The target was the flagellar protein FliT, from Pseudomonadaceae.

Target sequence: MTEEKEKKELIPGSAALGMSHWQCIDLMERAEDTLESVISSLTYLIHQERQKAQPDAALIAEWEALDDVVFNLDHSGLLDADVETYQRVISTYQQRNKELNEVVNRYMAAAKD

Starting minibinder sequence: NEAVERLAELIERNAGKDPPLSEKFAKKLELVLKHADEASPAEVEAMVEKFQRRFRRQLRRAARRRQ

Predicted structure:
């Protein structure tokens, strides 16, 4: 028991979940995929709002604040994260992405008109 | 194999521009190579090519934010 605990996990917490090394790599990439989807949505929305005759500055500031948080996580904020952190990032930002996609759809529909 | 060399060179060439980002991708590449025998050569190549695309994109985003 004590000797087995000295084995290093690829990601802290992965051995307890029976994850293969490749599953760990996939988890890290899923987290980054999720964050990059949010960034992509925000990039579109900020650009579209700025193009309006009367842009909503408070809305842009809100989106820019979220973009800053997500950018820093994506860039280097998860470098030494554990499995729980990757999973929390995925679940949190998948939900955020759903919310942003509804807004994106409204902006895209308005642009067609 | 060629994908690995291309990414390693890209990381090295850009290490001065964004050291934390270059460190992240060096670690990602090391993890894939350490466990490459758990995947097919095609799967390894595809993952490394994905890393290269992501690294270039993240470099561009970081550069724009510095302006």
């Amino acid at each position: 028991m004590t000797e087995e605990k000295e084995k290093k996990e690829l990601i802290p917490g992965s051995a307890a979940l029976g994850m293969s090394h490749w599953q760990c790599i996939d988890l890290m990439e899923r987290a980054e995929d999720t964050l990059e989807s949010v960034i992509s949505s925000l990039t579109y929305l900020i650009h579209q709002e700025r193009q309006k005759a009367q842009p909503d500055a408070a809305l842009i500031a809100e989106w820019e604040a979220l973009d800053d948080v997500v950018f820093n996580l994506d860039h280097s904020g998860l470098l030494d994260a554990d499995v729980e952190t990757y999973q929390r990032v995925i679940s949190t930002y998948q939900q955020r992405n759903k919310e942003l996609n509804e807004v994106v759809n409204r902006y895209m529909a308005a642009a067609k008109d | 194999n060629e994908a690995v060399e291309r990414l390693a060179e890209l990381i090295e060439r850009n290490a001065g521009k964004d050291p934390p980002l270059s460190e992240k991708f060096a670690k990602k590449l090391e993890l894939v190579l350490k466990h490459a025998d758990e995947a097919s050569p095609a799967e390894v190549e595809a993952m490394v090519e994905k890393f290269q695309r992501r690294f270039r994109r993240q470099l561009r985003r970081a550069a724009r934010r510095r302006q």

All the structures and binding effects here are predictions from computer models, and none was measured.

We begin in the binder's third helix, with tyrosine in place of Gln58 and lysine in place of Arg61. The glutamine had hydrogen-bonded to the target's Glu32, Glu36 and Asp74, and the arginine had rested against its Phe71. The predicted effect was a far looser hold on FliT than the starting design had. Tyr58 kept only Asp74, and Lys61 shifted to the target's Ile39. The lost glutamate bonds may have mattered, but the two mutations could not be judged separately.

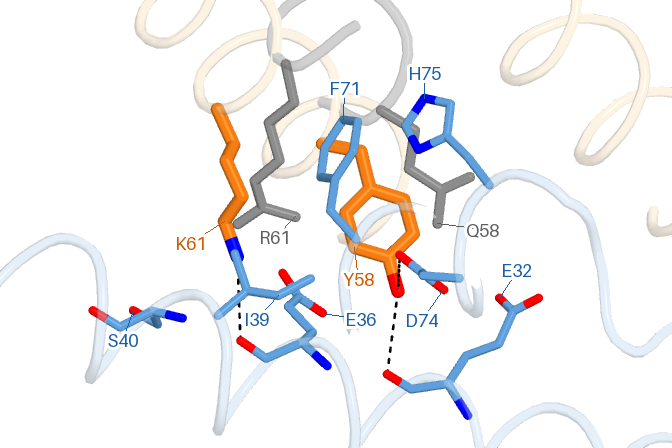
Tyrosine in place of Gln58 and lysine in place of Arg61 near the target's Glu32, Glu36, Phe71 and Asp74, with old side chains gray, new ones orange and target residues blue. The close-ups each come from a single predicted structure, whose polar contacts are dashed; the text counts only contacts that most of the models share.

The starting design remained the current lead, and next received asparagine in place of Asp18, a loop residue hydrogen-bonded to the target's His75. In this variant, the modelled interaction was preserved. Asn18 found no steady partner, so the bond to His75 seemed dispensable. With no gain, the mutation was left behind.

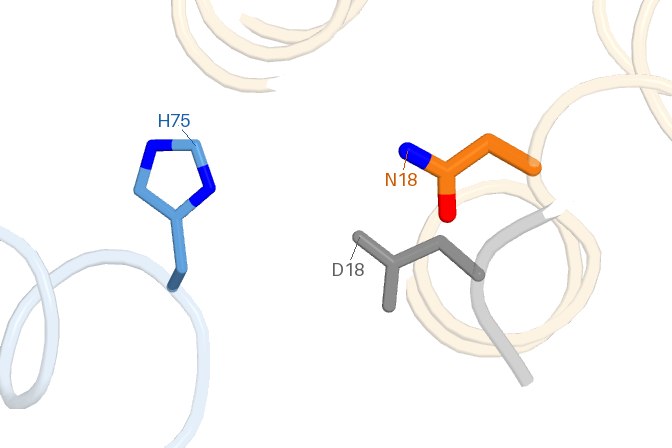
Asparagine in place of Asp18, with the target's His75.

Then came lysine in place of Arg54, in the third helix. That arginine formed salt bridges with an acidic patch on the target: Glu29, Glu32, Asp33 and Glu36. The swap left the predicted stability of the complex about unchanged. Lysine gave up Glu36 but held the rest, which suggested that another long, positive side chain could do the job.

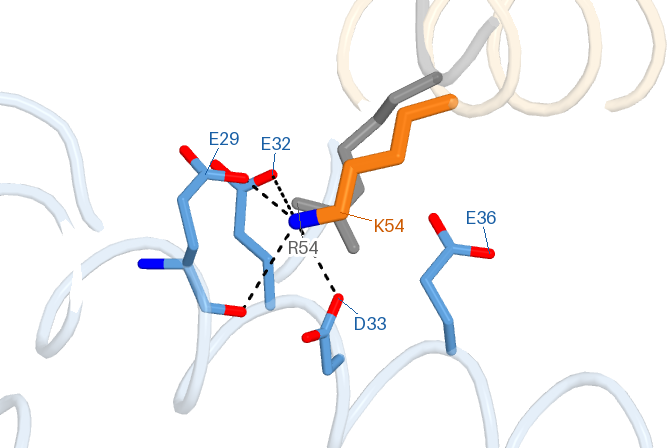
Lysine in place of Arg54, with the target's Glu29, Glu32, Asp33 and Glu36.

Back in the loop, the next design had tyrosine in place of Asp18, the partner of the target's His75. Predicted recognition of FliT was poorer than with the current lead. Tyr18 made no steady contact, but neither had asparagine, so that alone was no explanation. Perhaps the bulky ring disturbed the binder's fit, since its Gln58 lost the bond to the target's Glu32.

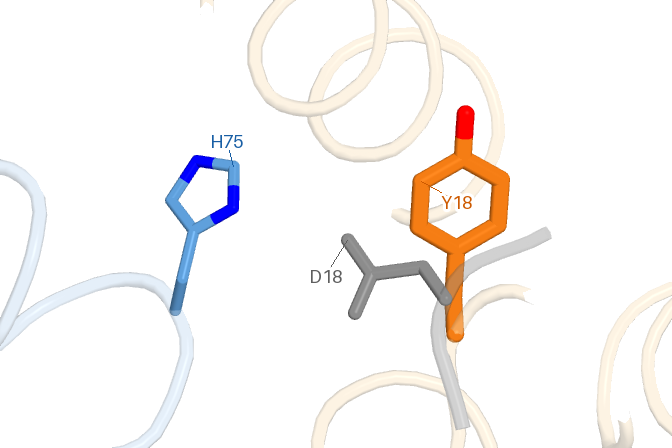
Tyrosine in place of Asp18, with the target's His75.

Nearby, in the second helix, glutamate went in place of Leu21, which also lay against the target's His75. The modelled hold was neither tighter nor looser. Glu21 hydrogen-bonded to the histidine while the binder's Asp18 let go of it, so one contact had apparently been traded for another.

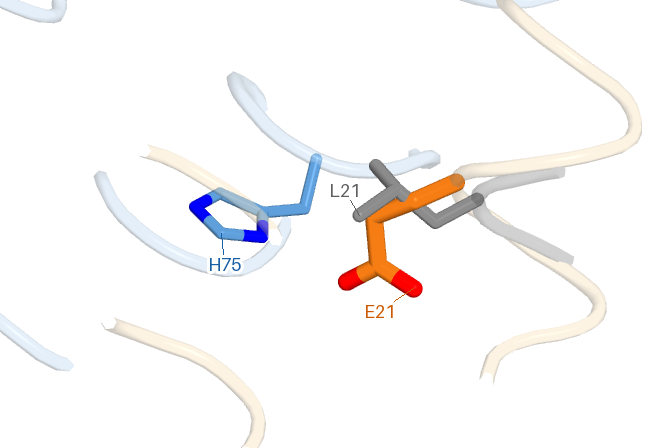
Glutamate in place of Leu21, with the target's His75.

Now consider leucine in place of Phe51, a third-helix residue that had packed against the target's Glu29. Here the predicted interaction was strengthened, and this design became the current lead. Leu51 itself hardly reached Glu29. Elsewhere, though, the binder's Lys28 settled against that glutamate, and its Glu38 hydrogen-bonded to the backbone of the target's His21 and Trp22. The smaller side chain may have let the helices sit more comfortably, although the Glu38 bonds had also appeared with Asn18, to no benefit.

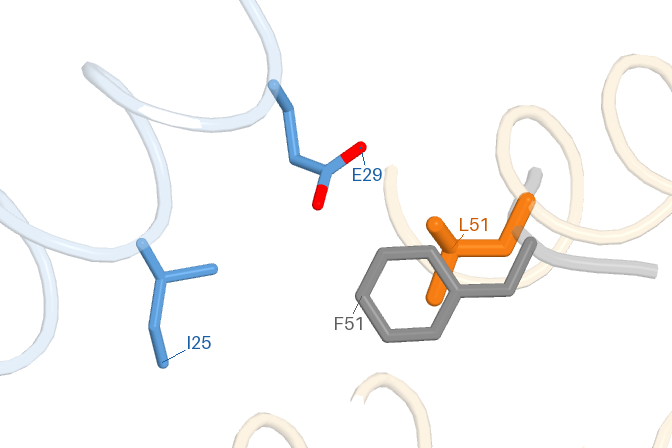
Leucine in place of Phe51, with the target's Ile25 and Glu29.

On top of Leu51 came serine in place of Asn1 and tyrosine in place of His35. The asparagine, at the binder's tip, had no steady contact. The histidine, in the second helix, hydrogen-bonded to the target's His21 and touched its Ile25. Together the mutations were predicted to stabilize the complex, and both joined the current lead. Ser1 stayed clear of FliT, while Tyr35 lay across the target's Leu10, His21 and Ile25. A larger ring could suit that largely nonpolar surface, but this design could not say which mutation helped.

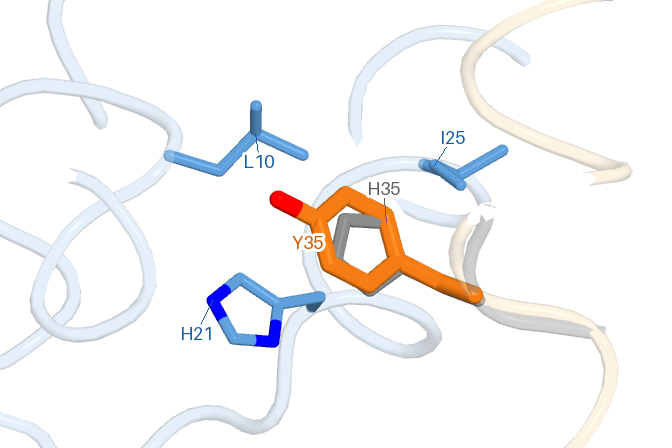
Tyrosine in place of His35, with the target's Leu10, His21 and Ile25.

The next design put glutamine in place of Lys28, which reached from the second helix to form salt bridges with the target's Glu29 and Glu32. Computed recognition fell far below that of the current lead. Gln28 hydrogen-bonded to Glu32 and touched the target's Met28, but a neutral amide cannot form salt bridges. The acidic patch probably needed the charge.

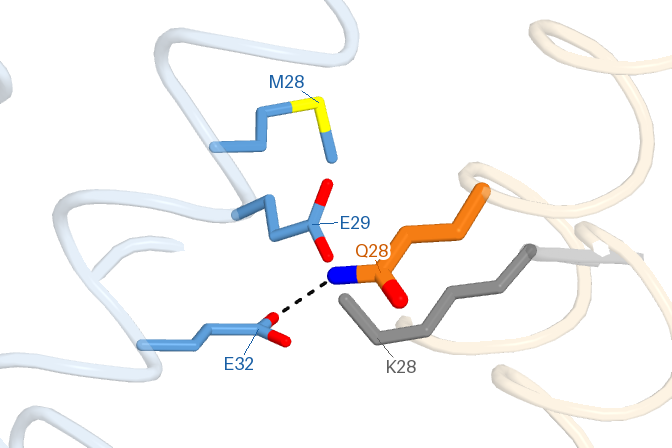
Glutamine in place of Lys28, with the target's Met28, Glu29 and Glu32.

What about phenylalanine in place of Tyr35, the ring covering the target's Leu10, His21 and Ile25? The predicted grip stayed much as it was. Phenylalanine covered the same residues, so the tyrosine's hydroxyl seemed to add little. The current lead kept its tyrosine.

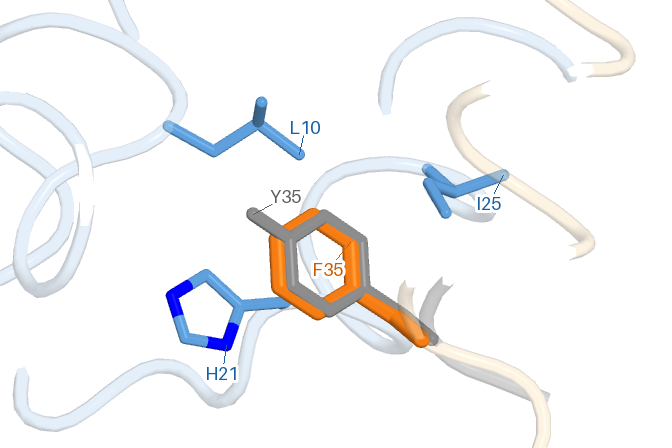
Phenylalanine in place of Tyr35, with the target's Leu10, His21 and Ile25.

One helical turn away, arginine went in place of Leu31, which had nestled against the target's Leu10 and Ile25. The modelled interaction was maintained. Arg31 still touched Leu10, lost Ile25 and gained a salt bridge to the target's Asp80. The new charge pair may simply have offset the lost nonpolar contact.

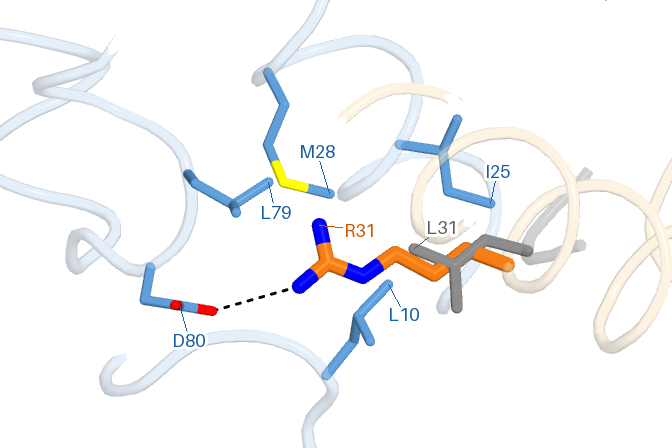
Arginine in place of Leu31, with the target's Leu10, Ile25 and Asp80.

Another design combined phenylalanine in place of Tyr35 with tryptophan in place of Arg61. The tyrosine lay on the target's Leu10, His21 and Ile25, and the arginine on its Ile39 and Phe71. The pair left the complex about as stable in the prediction. Phe35 behaved as before, and Trp61 kept the arginine's partners while also touching the target's Glu36. Position 61 therefore seemed to contribute through packing more than charge.

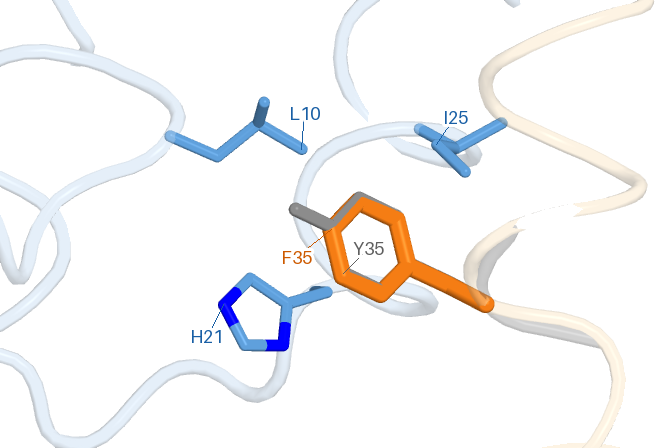
Phenylalanine in place of Tyr35, with the target's Leu10, His21 and Ile25.

Next was a charge reversal in the second helix, glutamate in place of Lys34, which had formed a salt bridge with the target's Glu3. Predicted recognition matched that of the current lead. Glu34 had no steady contact, so this outlying bridge was probably worth little, or was offset by a new one between the binder's Arg61 and the target's Glu36.

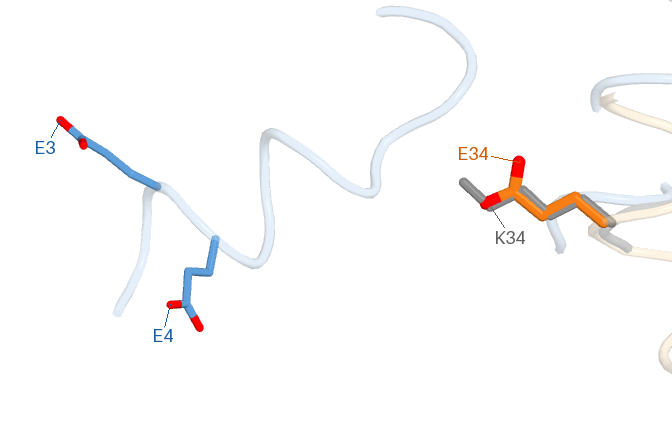
Glutamate in place of Lys34, with the target's Glu3 and Glu4.

Returning to the acidic patch, we have methionine in place of Arg54, the partner of the target's Glu29, Glu32, Asp33 and Glu36. The computed hold became much looser. Met54 merely leaned on Glu32, and the binder's Lys50 also lost its salt bridge to Asp33. Since lysine had been tolerated here, positive charge looked like the essential feature.

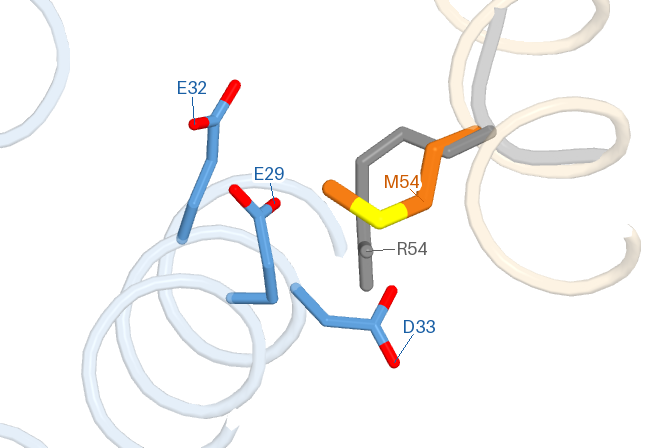
Methionine in place of Arg54, with the target's Glu29, Glu32 and Asp33 and the old binder laid onto the new pose.

Near the end of the same helix, methionine went in place of Arg65, which formed salt bridges with the target's Asp67 and Asp68 and lay against its Phe71. In this variant, the predicted interaction was greatly weakened. Met65 made no steady contact, even with the phenylalanine. The arginine had probably tethered this end of the helix through its charge.

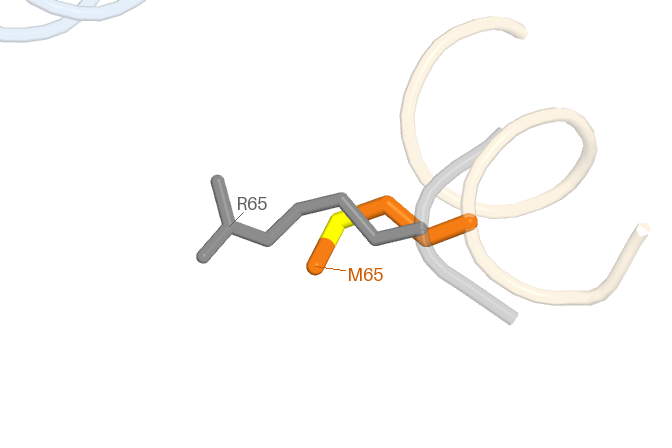
Methionine in place of Arg65, with the old binder laid onto the new pose and no target residue close enough to be drawn.

At the other end of that helix came aspartate in place of Glu43, which only grazed the target's Trp22. This left the modelled stability essentially unchanged. Aspartate grazed Trp22 too, as one might expect from shortening an acid at the margin of the interface.

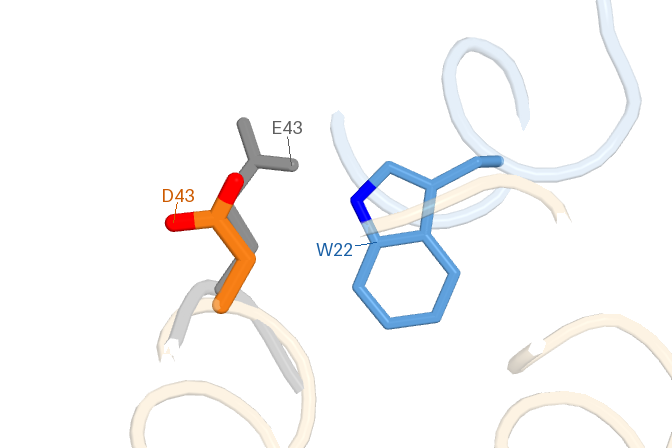
Aspartate in place of Glu43, with the target's Trp22.

Then there was arginine in place of Gln58, which hydrogen-bonded to the target's Glu32, Glu36 and Asp74 and touched its His75. Predicted recognition was far poorer than with the current lead. Arg58 did form salt bridges with Glu36 and Asp74, but it lost Glu32 and His75, and the binder's Arg65 slipped from the target's Asp68 and Phe71. Even among acids, the longer, charged side chain apparently fitted less well than the amide.

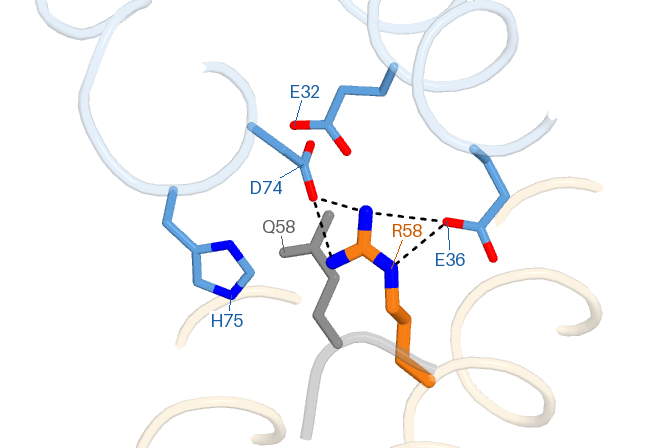
Arginine in place of Gln58, with the target's Glu32, Glu36, Asp74 and His75.

In the second helix, aspartate went in place of Glu30, which had no steady contact, and glycine in place of Tyr35, which covered the target's Leu10, His21 and Ile25. The predicted hold was about as tight as before. Asp30 stayed unengaged, and Gly35 only brushed the target's His21 and Trp22. The ring thus seemed dispensable, though new contacts from the binder's Glu23 and Lys24 to the target's Leu79 may have compensated.

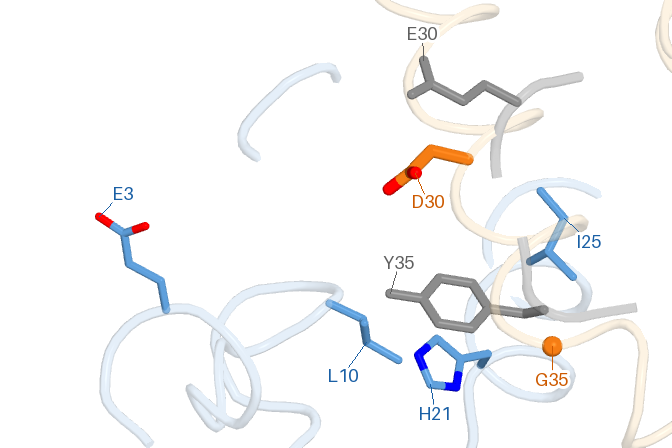
Glycine in place of Tyr35 and aspartate in place of Glu30, with the target's Glu3, Leu10, His21 and Ile25.

Another design restored histidine in place of Tyr35, on that same surface of the target, while keeping the binder's Ser1. The computed interaction was preserved. His35 regained its hydrogen bond to the target's His21 and kept Ile25, but lost Leu10. So the earlier gain could not be credited to tyrosine alone, and with Ser1 touching nothing steadily, the contacts left it unexplained.

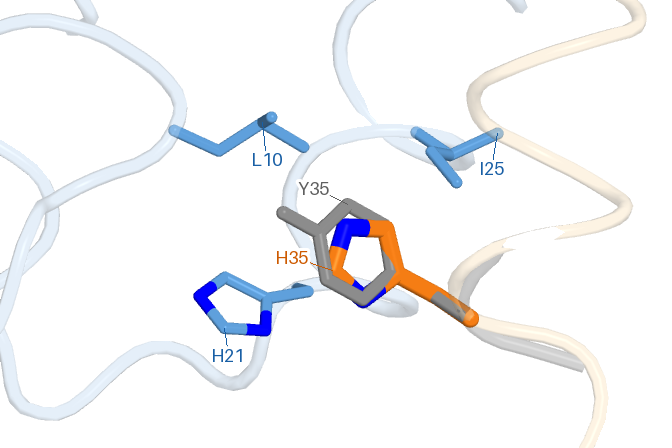
Histidine in place of Tyr35, with the target's Leu10, His21 and Ile25.

We also have methionine in place of Ala39 together with histidine in place of Gln58. The alanine sat in a loop against the target's Trp22, and the glutamine linked its Glu32, Glu36 and Asp74. The pair was predicted to destabilize the complex severely. Met39 still touched Trp22, while His58 kept Glu32 and Asp74 but lost Glu36. Either mutation could have been responsible, though every replacement for Gln58 had dropped part of its network.

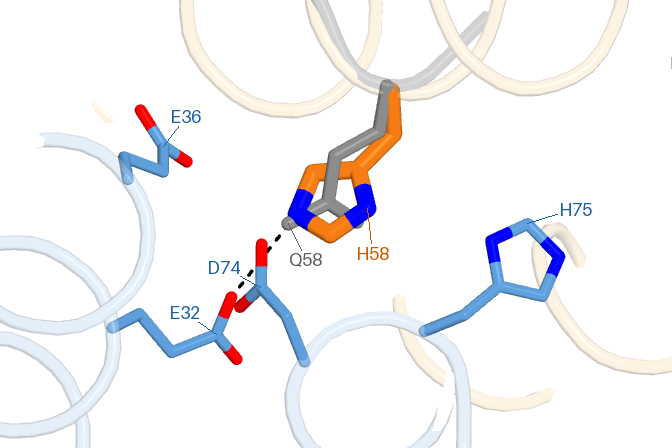
Histidine in place of Gln58, with the target's Glu32, Glu36, Asp74 and His75.

The best design overall, then, carried serine in place of Asn1, tyrosine in place of His35 and leucine in place of Phe51. It was predicted to bind far better than the starting design, and its interface was modelled with confidence.

Final sequence: SEAVERLAELIERNAGKDPPLSEKFAKKLELVLKYADEASPAEVEAMVEKLQRRFRRQLRRAARRRQ

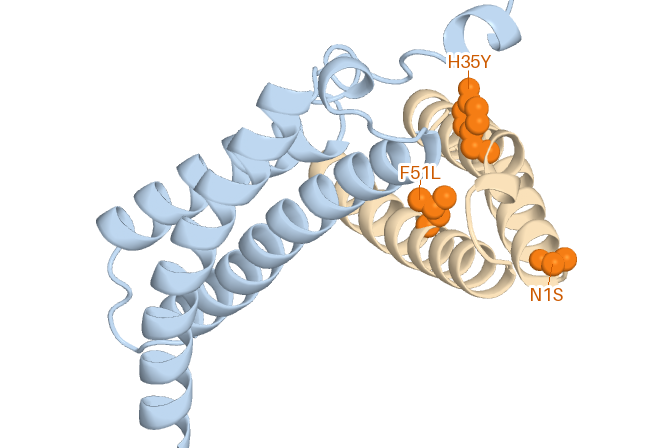
The whole final complex, with the target pale blue, the binder pale orange and side chains that differ from the start as orange spheres.

So what did FliT want from a binder? Above all, the predictions favored positive charge facing its acids: lysine at binder position 28 for Glu29 and Glu32, arginine or lysine at 54 for the patch around Asp33, and arginine at 65 for Asp67 and Asp68. At 58 they favored glutamine, whose amide could link the target's Glu32, Glu36 and Asp74. Leucine was preferred to phenylalanine at 51, and either arginine or tryptophan could cover the target's Ile39 and Phe71 from 61. Binder positions 21, 31, 34, 35 and 43 tolerated the substitutions tried. The changes to avoid, by these predictions, were a bulky ring at 18, a larger side chain at 58, and loss of the positive charge at 28, 54 or 65.